# Fitting a minibinder to an Aliidongia RNA ligase family protein

A tryptophan sits on a helix of our target, a 2'-5' RNA ligase family protein from Aliidongia, offering its broad ring to a 68-residue minibinder. All structures and outcomes here are model predictions, and experiments might show otherwise.

Target sequence: MTVAVVLDLDPSAATVLDWLAGTLEHSAGLPSYRQTYSQAGLGPHMALAAYETVYLADLAPRLDRWAAAEVPPTIRLGSLGVFGGPSGTLYLAPIVGPALLALHERFHMAFADLAPHRWPFYETGNWIPHVALAQNLDGLSLAGAVEALAPGFAPIDAQLPALRVISYDPLETLHLSMLGAGVF

Starting binder: RLSLEELMELLEAAEDDEELDEVAELFLEAQDRYYEELEEDGDGDSEERREALKEFFQQLYQAFIRRR

That tryptophan is the target's W19, and the binder meets it with helices 2 and 3. Each round tests a mutation of the binder against the working design, the best version so far.

## Round 1: Y35->F

If built, would Y35->F beat the starting design at binding the target?

Result: Most likely yes, by prediction, and it becomes the working design.

On helix 2, Y35 rests against target H26 and hydrogen-bonds to target S27. Phenylalanine keeps only the H26 contact, while binder K54 gains a hydrogen bond to the S27 backbone. The ring seems more useful here than the hydroxyl.

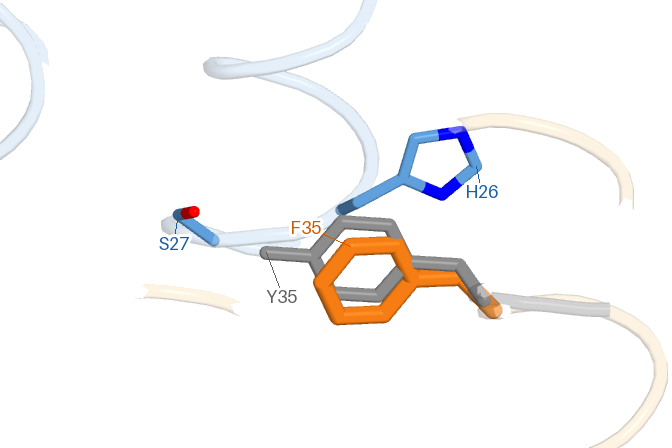
Y35->F beside target H26 and S27, with the old side chain gray, the new one orange and target residues blue. In every panel, a dashed line is a polar contact in that particular model; only those that persist from model to model count as bonds in the text.

## Round 2: L10->A

Is L10->A affinity-enhancing, affinity-reducing or neutral?

Result: Affinity-enhancing in the model, so it joins F35 in the working design.

Neither leucine nor alanine at this helix 1 position makes steady contact with the target, so the contacts do not explain the gain.

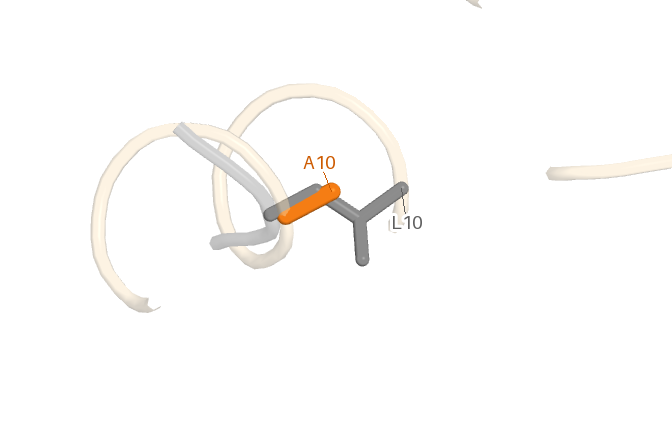
L10->A, with no target residue close enough to draw.

## Round 3: K54->T

What does K54->T do to binding?

Result: It weakens predicted binding, and K54 stays.

On helix 3, lysine lies against target S27 and hydrogen-bonds to its backbone. Threonine also touches S27, but bonds to the side chain instead. The longer lysine may be better placed to reach the backbone.

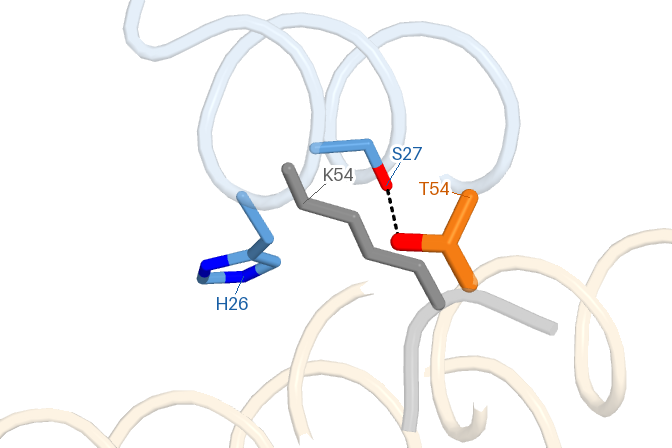
K54->T near target H26 and S27.

## Round 4: I65->L

Would an I65->L variant outdo the working design?

Result: Probably not; it is predicted to fall far short.

I65, on helix 3, touches A154 in a target loop. Leucine keeps that contact and adds target I156. Extra contact evidently guarantees nothing, and moving the side chain's branch point may spoil the fit.

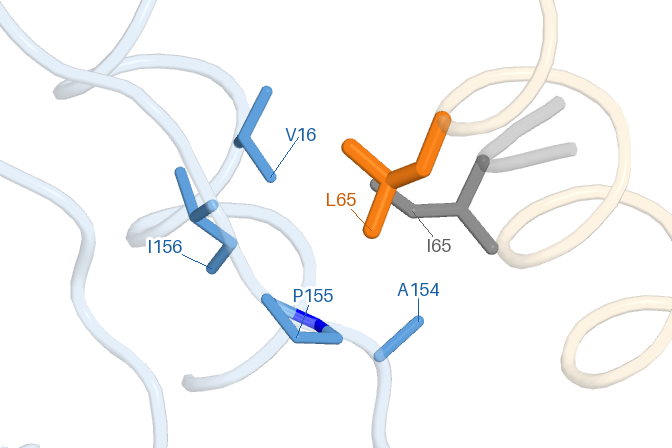
I65->L near target V16, A154, P155 and I156.

## Round 5: F64->M

How should we classify the effect of F64->M on affinity?

Result: Strongly affinity-reducing, as computed.

Both side chains reach from helix 3 to target W19, but with methionine, binder L28 loses its own contact there. A rigid aromatic ring probably supports this hydrophobic cluster better than a flexible chain.

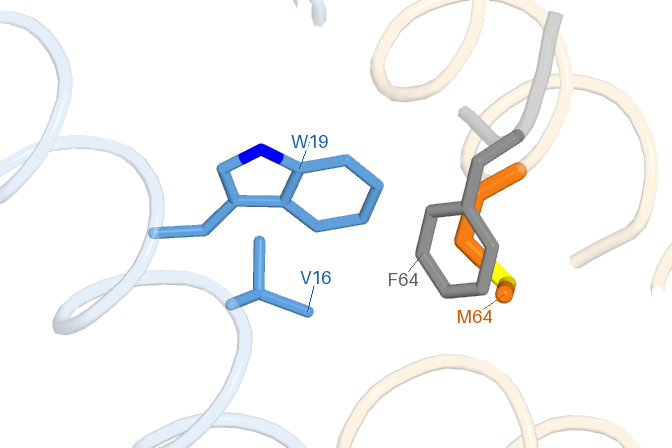
F64->M beside target V16 and W19.

## Round 6: I65->V

What happens to binding with I65->V?

Result: The model expects it to weaken, and I65 remains.

Valine retains isoleucine's early branch and its contact with target A154, but is a carbon shorter. Since leucine also loses, this spot seems to favor both isoleucine's shape and its length.

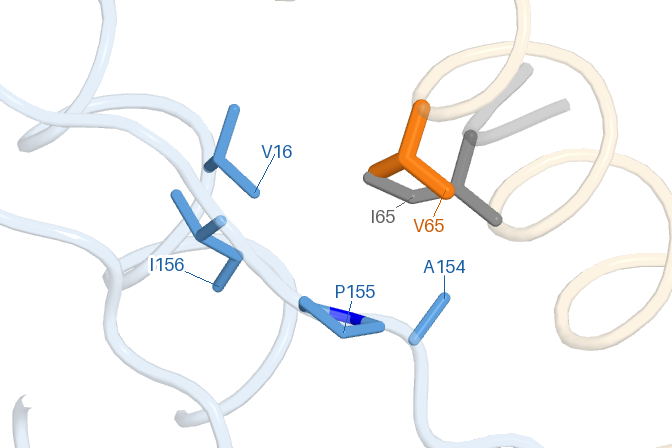
I65->V near target V16, A154, P155 and I156.

## Round 7: R68->F

Would R68->F bind better than the working design?

Result: Probably not; they are predicted to be about even, so R68 stays.

At the binder's loop-like tail, arginine lies against target V16. Phenylalanine touches both V16 and target S12. A ring can apparently stand in for the positive charge.

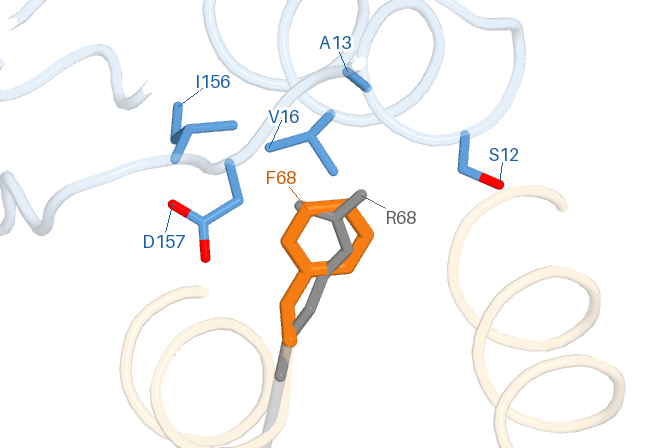
R68->F among target S12, A13, V16, I156 and D157.

## Round 8: D32->E

Does D32->E enhance affinity, reduce it or leave it alone?

Result: It sharply reduces modelled affinity.

On helix 2, D32 hydrogen-bonds to target H26 and forms a salt bridge with target R34, despite the nearby negative charge of target E25. Glutamate preserves all this and presses against H26. However, binder E25 loses its packing against target T15, and binder L28 leaves target W19. The extra length may nudge the helix out of position.

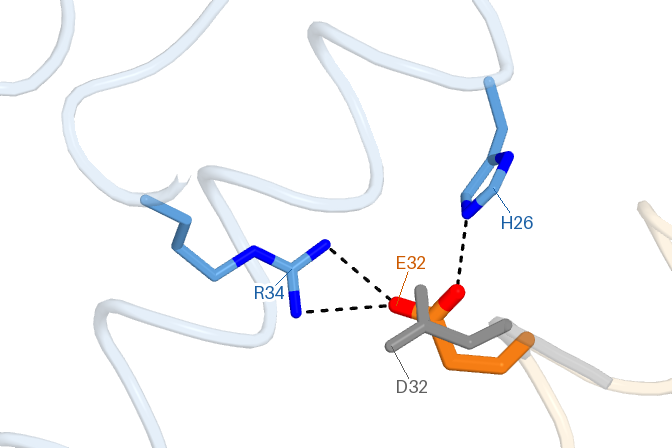
D32->E with target H26 and R34.

## Round 9: Y61->M

How does binding respond to Y61->M?

Result: It is predicted to weaken greatly.

From helix 3, tyrosine spans target V16, W19 and L20. Methionine reaches W19 and L20 but misses V16, and binder K54 loses its bond to the target S27 backbone. This hydrophobic patch probably needs the breadth of a ring.

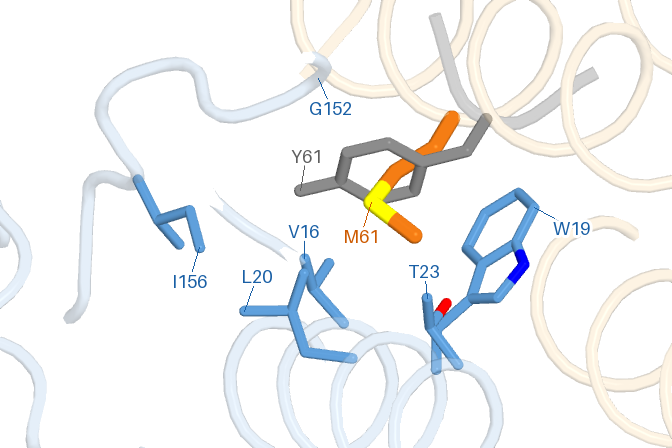
Y61->M among target V16, W19, L20, T23, G152 and I156.

## Round 10: R68->M

Could R68->M beat the working design?

Result: Unlikely; its computed binding is far weaker.

Methionine only grazes target V16, which both arginine and phenylalanine cover. That suggests coverage of V16 matters more than charge, perhaps helped by the flat group those side chains share.

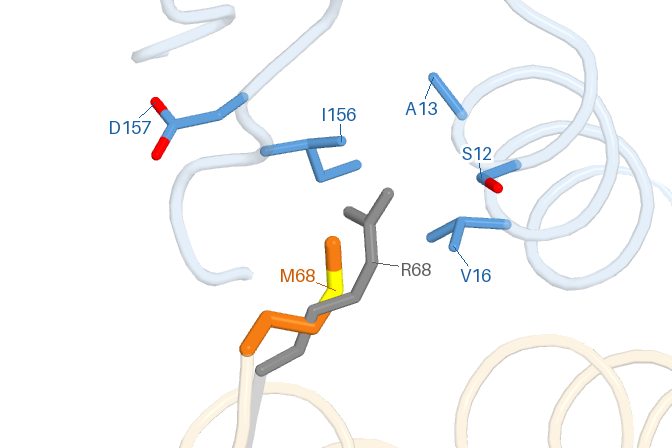
R68->M among target S12, A13, V16, I156 and D157.

## Round 11: D32->G

Is D32->G enhancing, reducing or neutral for affinity?

Result: Heavily affinity-reducing, according to the prediction.

Glycine escapes the like charge of target E25, but gives up the hydrogen bond to target H26 and the salt bridge to target R34. It may also loosen the helix. Taken with glutamate, this points to a need for a short acid.

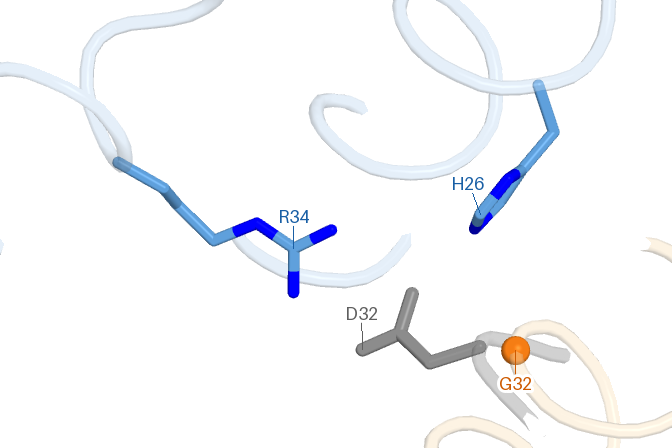
D32->G with target H26 and R34.

## Round 12: Q31->F

What does Q31->F do to binding?

Result: Modelled binding drops steeply.

On helix 2, glutamine sits against target G22 and H26. Phenylalanine adds target W19 and T23, but binder L28 loses contact with W19. The ring may crowd its neighbor, and it lacks an amide to hydrogen-bond with the target's helix.

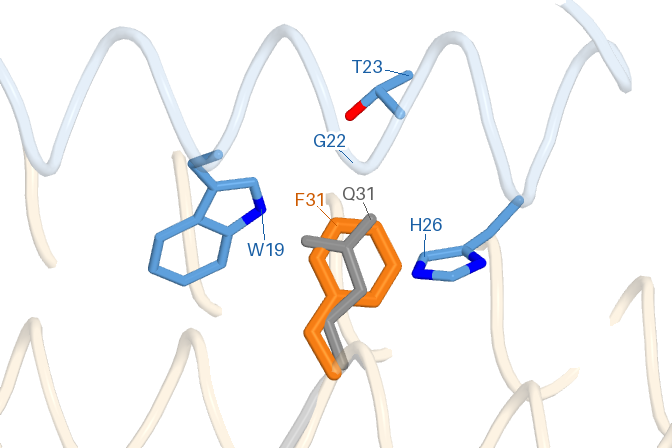
Q31->F against target W19, G22, T23 and H26.

## Round 13: L28->V

Would L28->V bind more tightly than the working design?

Result: Most likely yes, by a wide predicted margin, and it is carried forward.

Valine on helix 2 touches target D18 and W19, just as leucine does. Elsewhere, binder R50 gains a hydrogen bond to the target H26 backbone and binder F64 reaches target V16, while binder E25 lets go of target T15. The smaller side chain may let the binder seat better, though those gains also appear in variants that fail to improve.

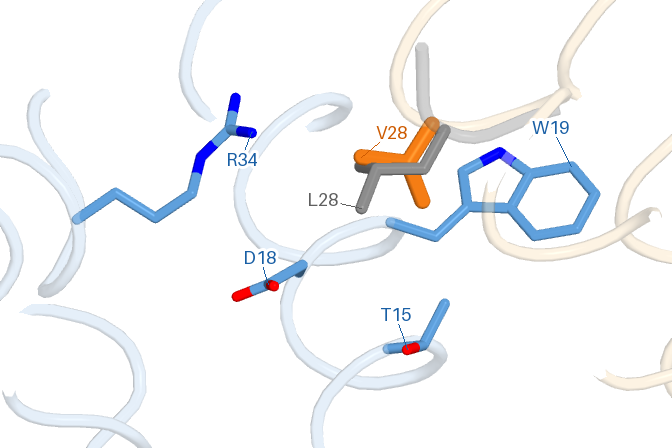
L28->V near target T15, D18, W19 and R34.

## Round 14: F27->M

How would we classify F27->M for affinity?

Result: Neutral in the model, so F27 stays.

Either side chain reaches from helix 2 to target W19, while binder Q31 shifts its hydrogen bond from the backbone of W19 to that of target T23. Unlike position 64, this position seems content with a nonaromatic hydrophobe.

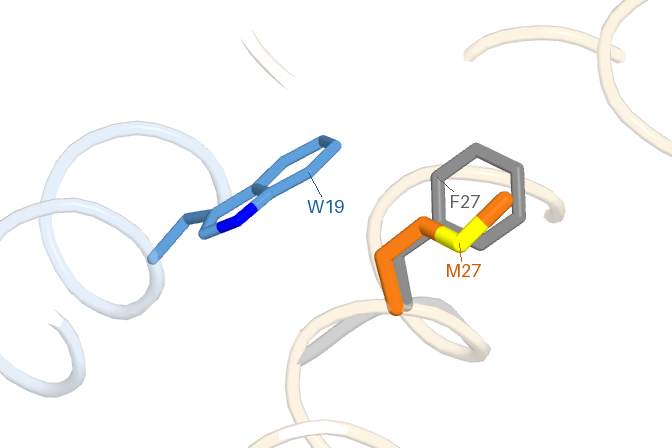
F27->M beside target W19.

## Round 15: Q31->R

What does Q31->R do to binding?

Result: It greatly weakens predicted binding.

Arginine keeps glutamine's hydrogen bond to the target W19 backbone and its contacts with target G22 and H26. It adds a salt bridge to target D18, but brings positive charge close to target R34, while binder D32 nears the like-charged D18. Repulsion may outweigh the bridge, and bulk could hurt both arginine and phenylalanine here.

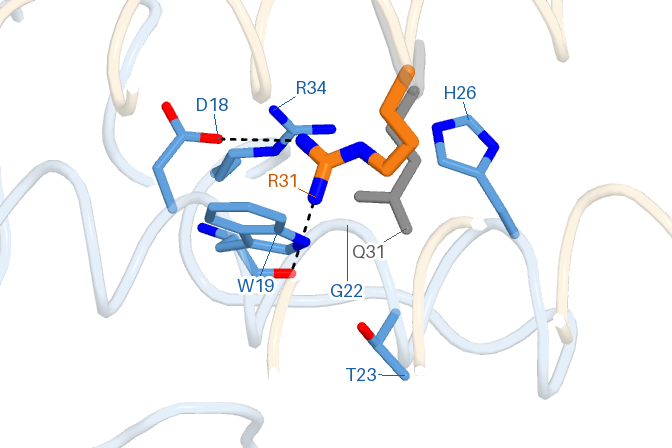
Q31->R among target D18, W19, G22, T23, H26 and R34.

## What this target wants

The best design combines Y35->F, L10->A and L28->V. It is predicted to bind far better than the start, with a confidently modelled interface.

Final binder: RLSLEELMEALEAAEDDEELDEVAELFVEAQDRYFEELEEDGDGDSEERREALKEFFQQLYQAFIRRR

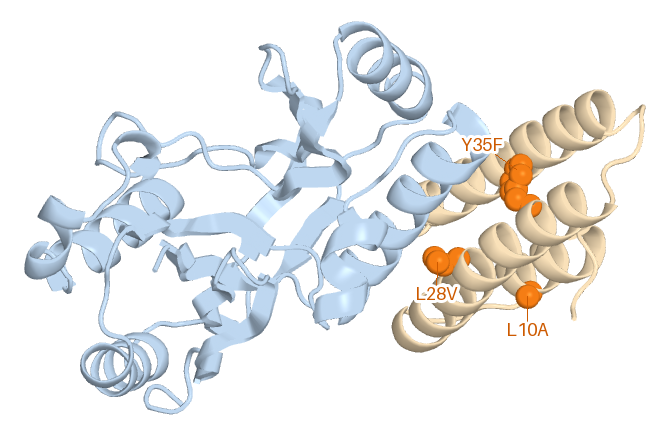
The final complex, with the target pale blue, the binder pale orange and side chains that differ from the start as orange spheres.

The predictions favor a hydrophobic cluster around target W19, built from binder F27, V28, L60, Y61 and F64. Rings are preferred at 61 and 64, compact valine at 28, and phenylalanine or methionine at 27. Nearby, isoleucine at 65 suits target A154, and arginine or phenylalanine at 68 covers target V16.

Around target H26 and S27, they favor a modest, neutral glutamine at binder position 31, phenylalanine at 35, lysine at 54, and a short aspartate at 32 that also pairs with target R34.

They discourage bulk at 31, lengthening or removing the acid at 32, reshaping the isoleucine at 65, and methionine at 61, 64 or 68. In these models, a side chain that fits counts for more than one that merely adds contacts.